# Minibinder substitutions against a DNA primase/nucleoside triphosphatase C-terminal domain-containing protein

The target is a DNA primase/nucleoside triphosphatase C-terminal domain-containing protein from Eubacteriales.

Target sequence: METVKRSSNNVIEFLQSEGYIRFKADSEASSKALYEAYQRWCEDNAQKPMSANRLSSELAQNESLYNVEATNNVYAAGKWVRGFIGVEVLSLLPY

Starting binder sequence: REEKLRAIRNLNRRYLRFRQEQQQLPPEQRERNKQQFIQRVAQIEERFFEEGIFEYVDENGQLQVEQDPLTEEELRQFRRVFAELLRRIRRLQ

Structure prediction before any mutation:
Amino acid sequence: METVKRSSNNVIEFLQSEGYIRFKADSEASSKALYEAYQRWCEDNAQKPMSANRLSSELAQNESLYNVEATNNVYAAGKWVRGFIGVEVLSLLPY
Amino acid sequence: REEKLRAIRNLNRRYLRFRQEQQQLPPEQRERNKQQFIQRVAQIEERFFEEGIFEYVDENGQLQVEQDPLTEEELRQFRRVFAELLRRIRRLQ
Repeated sequence: METVKRSSNNVIEFLQSEGYIRFKADSEASSKALYEAYQRWCEDNAQKPMSANRLSSELAQNESLYNVEATNNVYAAGKWVRGFIGVEVLSLLPY
Repeated sequence: REEKLRAIRNLNRRYLRFRQEQQQLPPEQRERNKQQFIQRVAQIEERFFEEGIFEYVDENGQLQVEQDPLTEEELRQFRRVFAELLRRIRRLQ
């Protein structure tokens, strides 16, 4: 019998983890950077990564919970890209 | 240019804090606060684009108007940032 898939907990577990991202109102992060951080968390925790769309959808559907907002106006590497305000990727992780 | 990016990040912080604070208020008060915030953002937007416009006389003696240091493309991108922010605020319940 197929029960609840562990993969949906995996994104939520990442978003509640420490050391990869931080929710902070004056911060922003591109969808690319967030997915790369998620992939690192998955590797470090022996998890199979879900799609970038699943990660982005969890944040976008729960903007009040995480106090974030989806936008096309994250400034990253000299460009305006898709991402979220209210969250940052932590750069001090070993990798 | 960095000063303007910092102002945008500050506006984003103000918006997220505003959204969070409104969730616990009565609907009538939320609407009043929303309209006040819209007016404040509009004032900030107006000043944002007035700054960096200056006139100078070039080497040929001709009057020039230049938005230093931003390009026209950068200004269009900043206009989109404000448009998106105002749209998000207007959609708040």

Every structure and binding outcome here is a prediction from a modeled interface, not a measurement.

## Mutant Q77L

Problem: What happens when leucine replaces Gln77 in the binder's third helix?

Solution: Q77L ranks lower than the starting design. Gln77 rests against target Trp80, whereas the mutant cannot be placed reliably on the target. Greater hydrophobicity alone does not seem to suit this site.

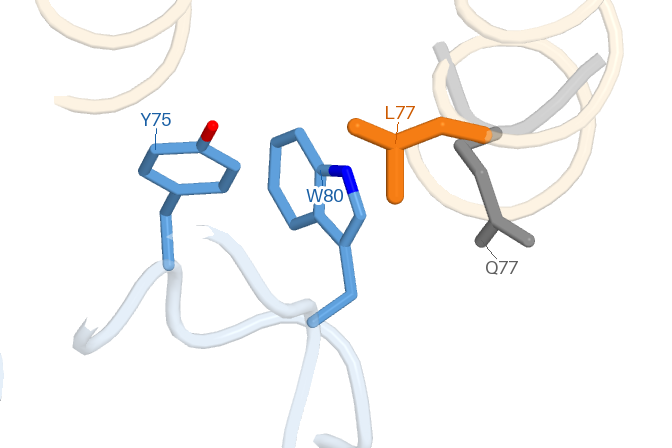
Q77L overlaid on the earlier pose near target Tyr75 and Trp80, with the old side chain gray, the new one orange and target residues blue. Here and below, any dashes link polar atoms that lie close in one sampled model; the text counts only contacts that most of the models share.

## Mutant N12Y

Problem: How does tyrosine compare with Asn12 in the binder's first helix?

Solution: Predicted affinity decreases with N12Y. Asn12 lies against target Ile85, and the model finds no dependable binding arrangement with tyrosine. The rigid ring may be hard to accommodate.

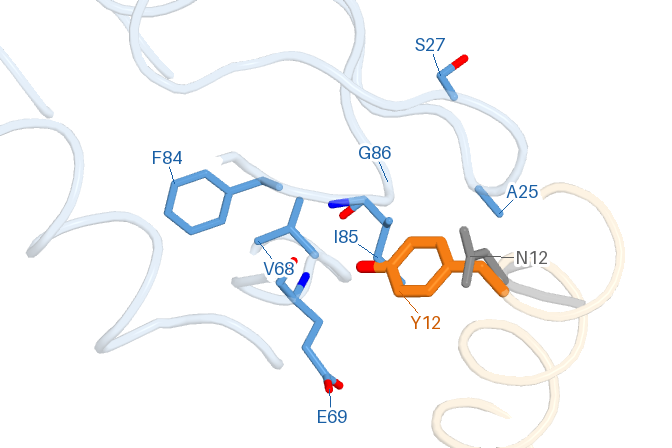
N12Y overlaid on the earlier pose, with target residues including Ala25, Glu69 and Ile85.

## Mutant L16S

Problem: What does serine do in place of binder Leu16, one helical turn along?

Solution: The predicted effect of L16S is negative. Leu16 nestles among target Ala25, Asn67, Val68 and Ile85, while the mutant's placement is uncertain. Small, polar serine probably covers this largely nonpolar patch poorly.

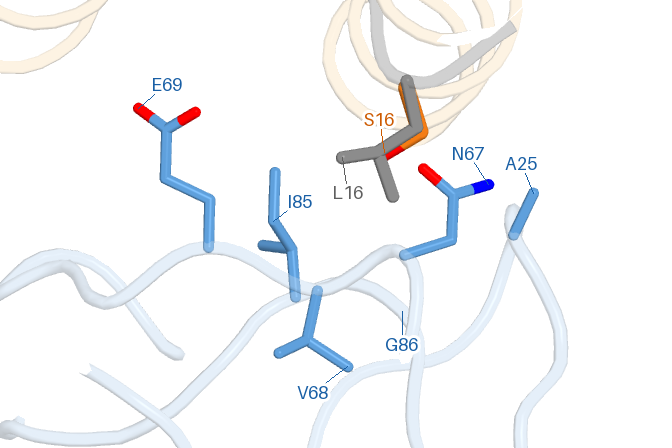
L16S overlaid on the earlier pose near target Ala25, Asn67, Val68 and Ile85.

## Mutant N12R

Problem: How does the starting binder respond to arginine at position 12?

Solution: N12R ranks far higher and becomes the best design so far. Arg12 keeps the contact with target Ile85, adding a salt bridge to target Glu28 and a hydrogen bond to the backbone of target Asn73. Its flexible reach and positive tip, which asparagine and tyrosine both lack, probably explain the gain.

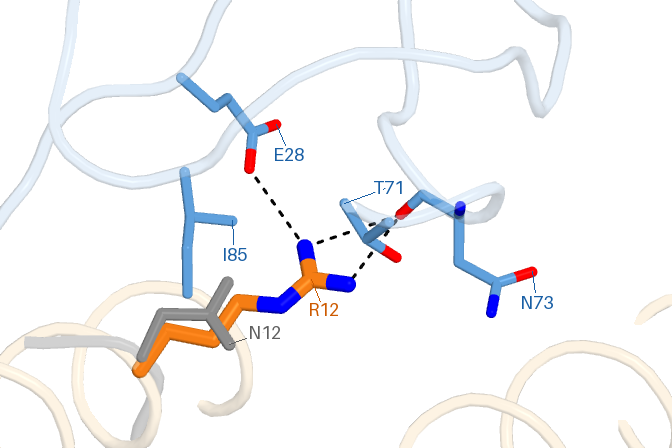
N12R with target Glu28, Thr71, Asn73 and Ile85.

## Mutant E84Y

Problem: What follows from exchanging Glu84, in the binder's third helix, for tyrosine?

Solution: E84Y is inferior by the score. Glu84 hydrogen-bonds to target Thr71 and Asn73. Tyrosine still leans on Thr71 but trades those bonds for one to the backbone of target Ala70, while binder Arg88 loses its own bond to that backbone. The new bond apparently does not repay the losses.

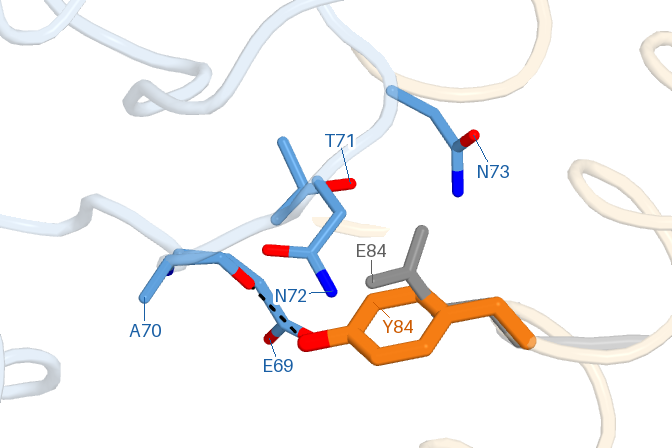
E84Y with the target stretch from Glu69 to Asn73.

## Mutant R80Q

Problem: Does it matter if Arg80 in the binder's third helix becomes glutamine?

Solution: R80Q is less likely to bind, by the model. Arg80 only grazes target Asn73, and glutamine makes no lasting contact. So small a difference does not readily explain the result.

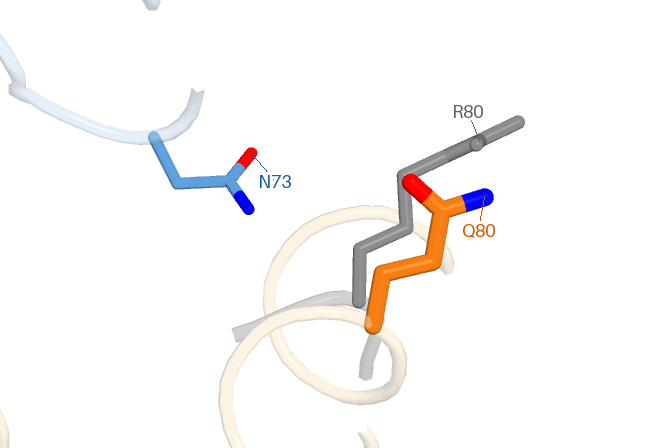
R80Q with target Asn73.

## Mutant F78A

Problem: What is the effect of alanine in place of Phe78 in the binder's third helix?

Solution: Predicted affinity decreases sharply with F78A. Phe78 sits against target Trp80, and without its ring the model cannot dock the binder with confidence. A methyl group is probably too small to replace this aromatic contact.

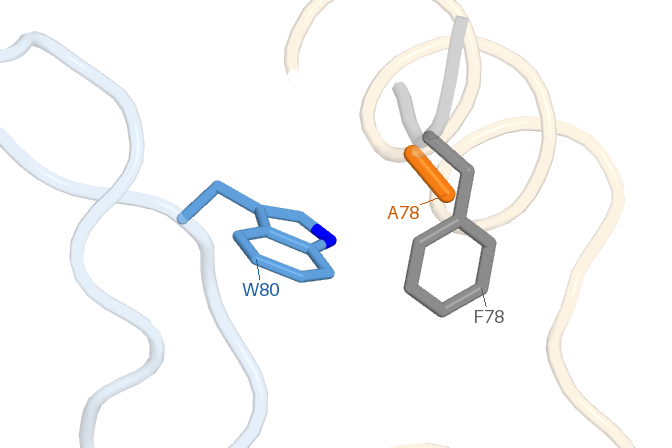
F78A with target Trp80.

## Mutant R1M

Problem: How does methionine compare with Arg1 in the binder's N-terminal loop?

Solution: R1M has a positive predicted effect and joins N12R in the best design so far. Arg1 has no consistent partner, but Met1 settles against target Tyr75, whose ring plausibly suits a flexible, nonpolar chain. Elsewhere, binder Arg9 now touches target Glu28, and binder Gln77 and Glu84 gain hydrogen bonds to target Trp80 and the target Asn72 backbone, respectively. These may contribute too.

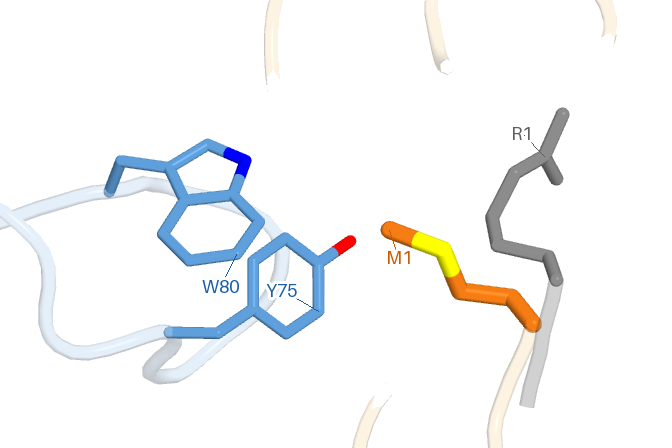
R1M with target Tyr75 and Trp80.

## Mutant Y15H

Problem: What changes when Tyr15 in the binder's first helix becomes histidine?

Solution: Y15H ranks about level with the best design so far, so Tyr15 stays. Histidine preserves the hydrogen bond to target Glu69 but not the packing against it and target Ile85. Binder Arg19 loses its salt bridge to Glu69, binder Gln23 loses its bond to target Ser64, and binder Glu84 comes near the like-charged Glu69. The contacts leave unclear why this costs so little, though the preserved bond may be what matters most at position 15.

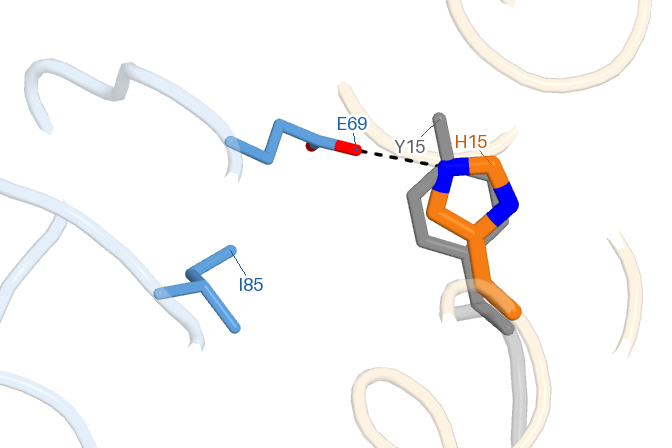
Y15H with target Glu69 and Ile85.

## Mutant L16M

Problem: How does methionine fare in place of binder Leu16?

Solution: L16M ranks far lower. In the best design so far, Leu16 contacts target Ala25 and Ile85. Methionine keeps Ile85 but leaves Ala25 for target Asn67, Val68 and Glu69. Together with the serine result, this suggests that leucine's branched, nonpolar shape matters more than touching additional residues.

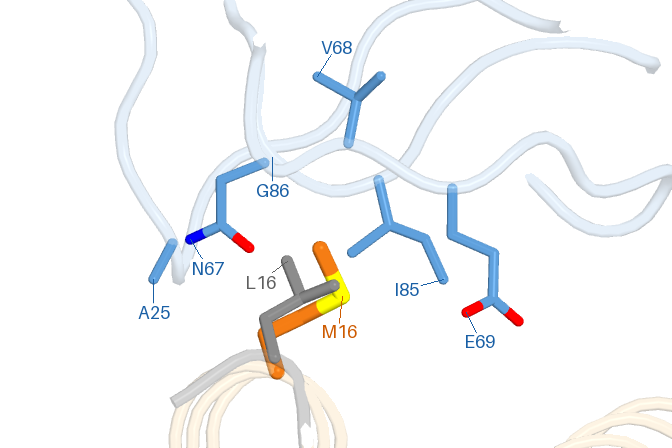
L16M with target Ala25, Asn67, Val68, Glu69 and Ile85.

## Mutant E84Y

Problem: What does tyrosine at binder position 84 do in the current sequence?

Solution: The predicted effect of E84Y is again negative. Glu84 now hydrogen-bonds to the target's Asn72 backbone as well as Thr71 and Asn73. Tyrosine stays against Thr71 but bonds only to the target's Ala70 backbone. A carboxylate seems better matched to this polar stretch in both backgrounds.

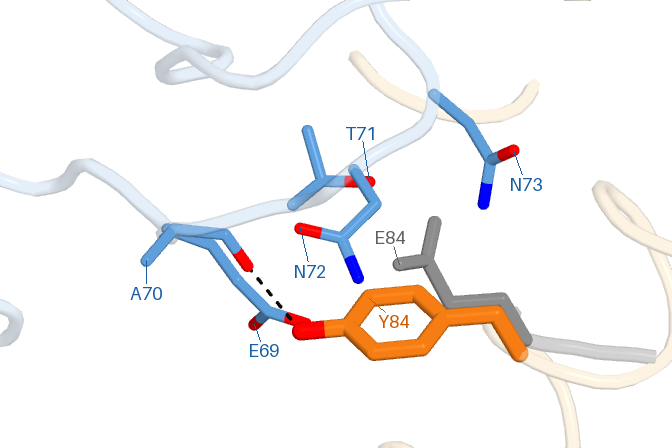
E84Y with target Ala70, Thr71, Asn72 and Asn73.

## Mutant V81I

Problem: What happens when Val81 in the binder's third helix becomes isoleucine?

Solution: Predicted affinity is essentially unchanged by V81I, and Val81 is retained. Both side chains lie against target Asn73 and Trp80, so the extra carbon appears to be tolerated. Binder Gln77 switches its hydrogen bond from Trp80 to Asn73, and binder Glu84 loses its bond to the target's Asn72 backbone.

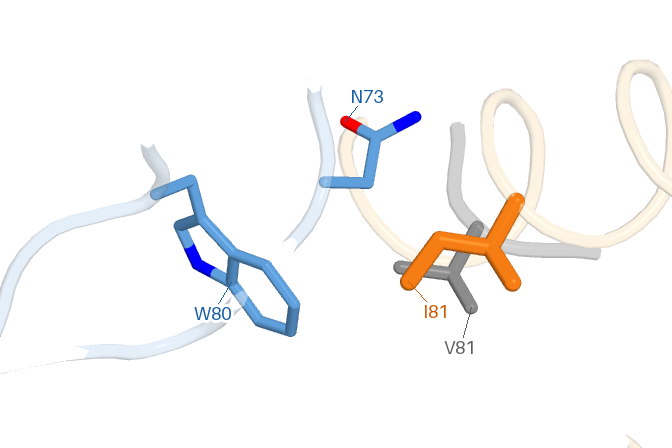
V81I with target Asn73 and Trp80.

## Mutant Q77N

Problem: How does asparagine compare with glutamine at binder position 77?

Solution: Predicted affinity increases with Q77N, which is carried forward with R1M and N12R. Asn77 remains against target Trp80 but gives up glutamine's hydrogen bond to it. Meanwhile, binder Met1 reaches Trp80, and binder Arg80 both touches and hydrogen-bonds to target Asn73. Given the lower rank of leucine earlier, a short, polar side chain may be what lets these neighbors settle closer.

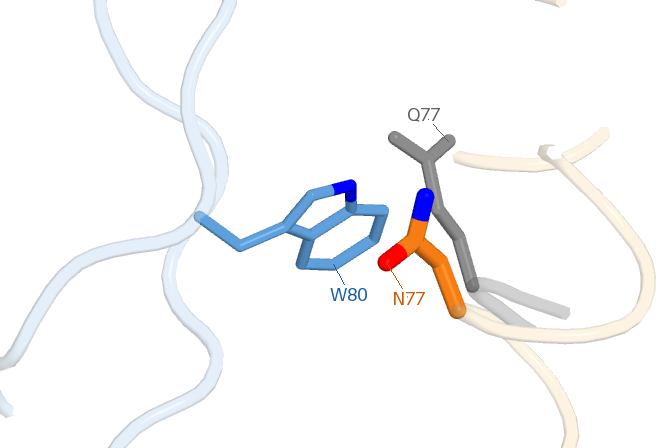
Q77N with target Trp80.

## Mutant Y15E

Problem: What does glutamate do in place of binder Tyr15?

Solution: By the model, Y15E is far less likely to bind. Tyr15 rests on target Glu69 and hydrogen-bonds to it, while the mutant yields no trustworthy complex. Tyrosine and histidine can both donate a hydrogen bond to that carboxylate, but glutamate would be expected to repel it.

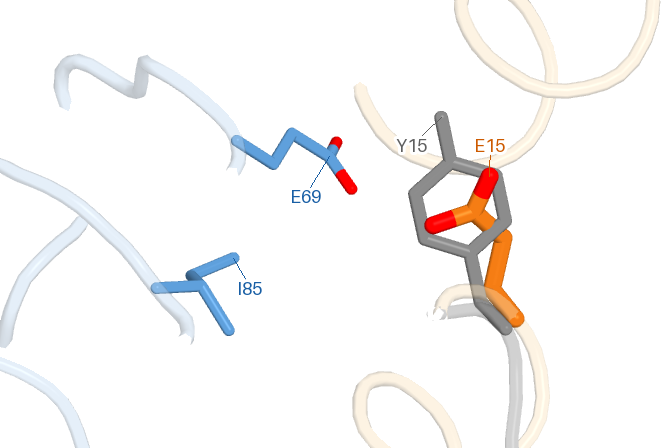
Y15E with target Glu69 and Ile85.

## Mutant R19M

Problem: What follows when methionine replaces Arg19 in the binder's first helix?

Solution: R19M has a strongly negative predicted effect. Arg19 forms salt bridges with target Glu63 and Glu69, and hydrogen-bonds to target Asn67 and the backbones of target Glu63 and Val68. Methionine offers neither charge nor side-chain donors, which probably explains why the mutant has no well-defined position on the target.

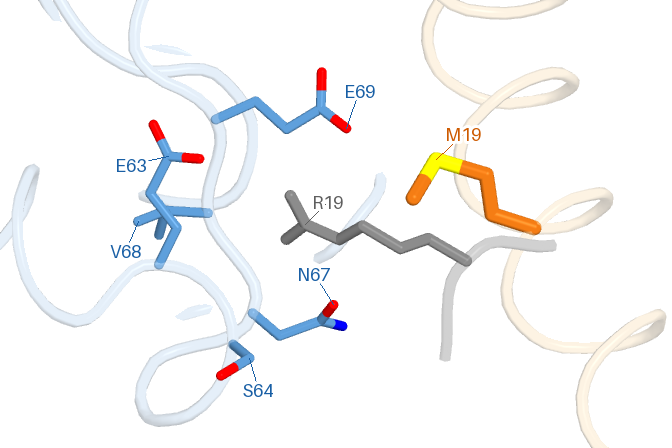
R19M with target Glu63, Asn67, Val68 and Glu69.

## Mutant F78V

Problem: How does valine fare in place of binder Phe78?

Solution: F78V is inferior by the score. Phe78 reaches target Trp80, but valine has no persistent target contact, and binder Met1 also slips off target Tyr75. As with alanine, a smaller nonpolar side chain seems unable to stand in for the ring.

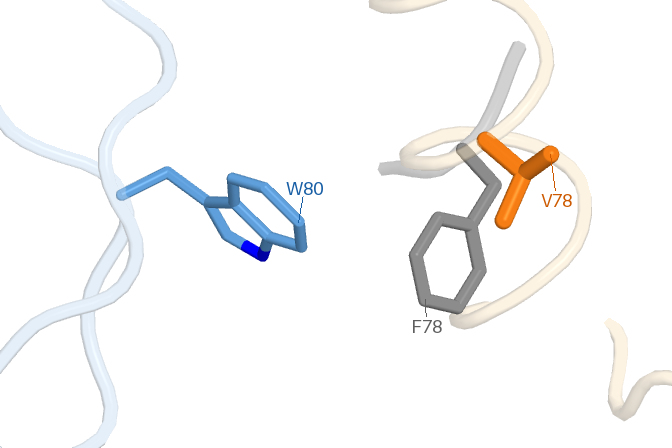
F78V with target Trp80.

## The final design

The best design overall carries R1M, N12R and Q77N. It ranks far higher than the start, and its interface is predicted with confidence.

Final sequence: MEEKLRAIRNLRRRYLRFRQEQQQLPPEQRERNKQQFIQRVAQIEERFFEEGIFEYVDENGQLQVEQDPLTEEELRNFRRVFAELLRRIRRLQ

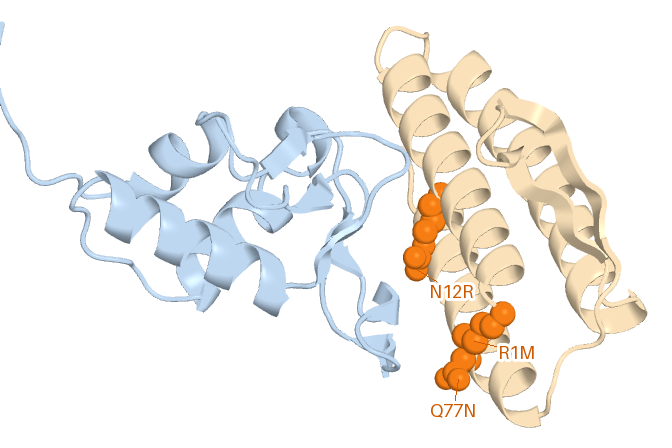
The final complex, with the target pale blue, the binder pale orange and the side chains that differ from the start as orange spheres.

## What this target wants from a binder

On the binder's first helix, the predictions favor positive charges and hydrogen-bond donors facing the target's acidic residues: Arg12 for target Glu28, Arg19 for target Glu63 and Glu69, and tyrosine or histidine at position 15 for Glu69. Among these polar contacts, binder Leu16 is preferred against target Ala25 and Ile85.

Around target Tyr75 and Trp80, the predictions favor a mostly nonpolar binder surface made of Met1, Phe78 and valine or isoleucine at position 81, with the short amide of Asn77 alongside. Binder Arg80 and Glu84 supply hydrogen bonds to the target stretch from Thr71 to Asn73.

In the binder, the modeled results argue most strongly against an acid at position 15, methionine at 16 or 19, and alanine at 78. They also disfavor tyrosine at 12 or 84, serine at 16, leucine at 77, valine at 78 and glutamine at 80.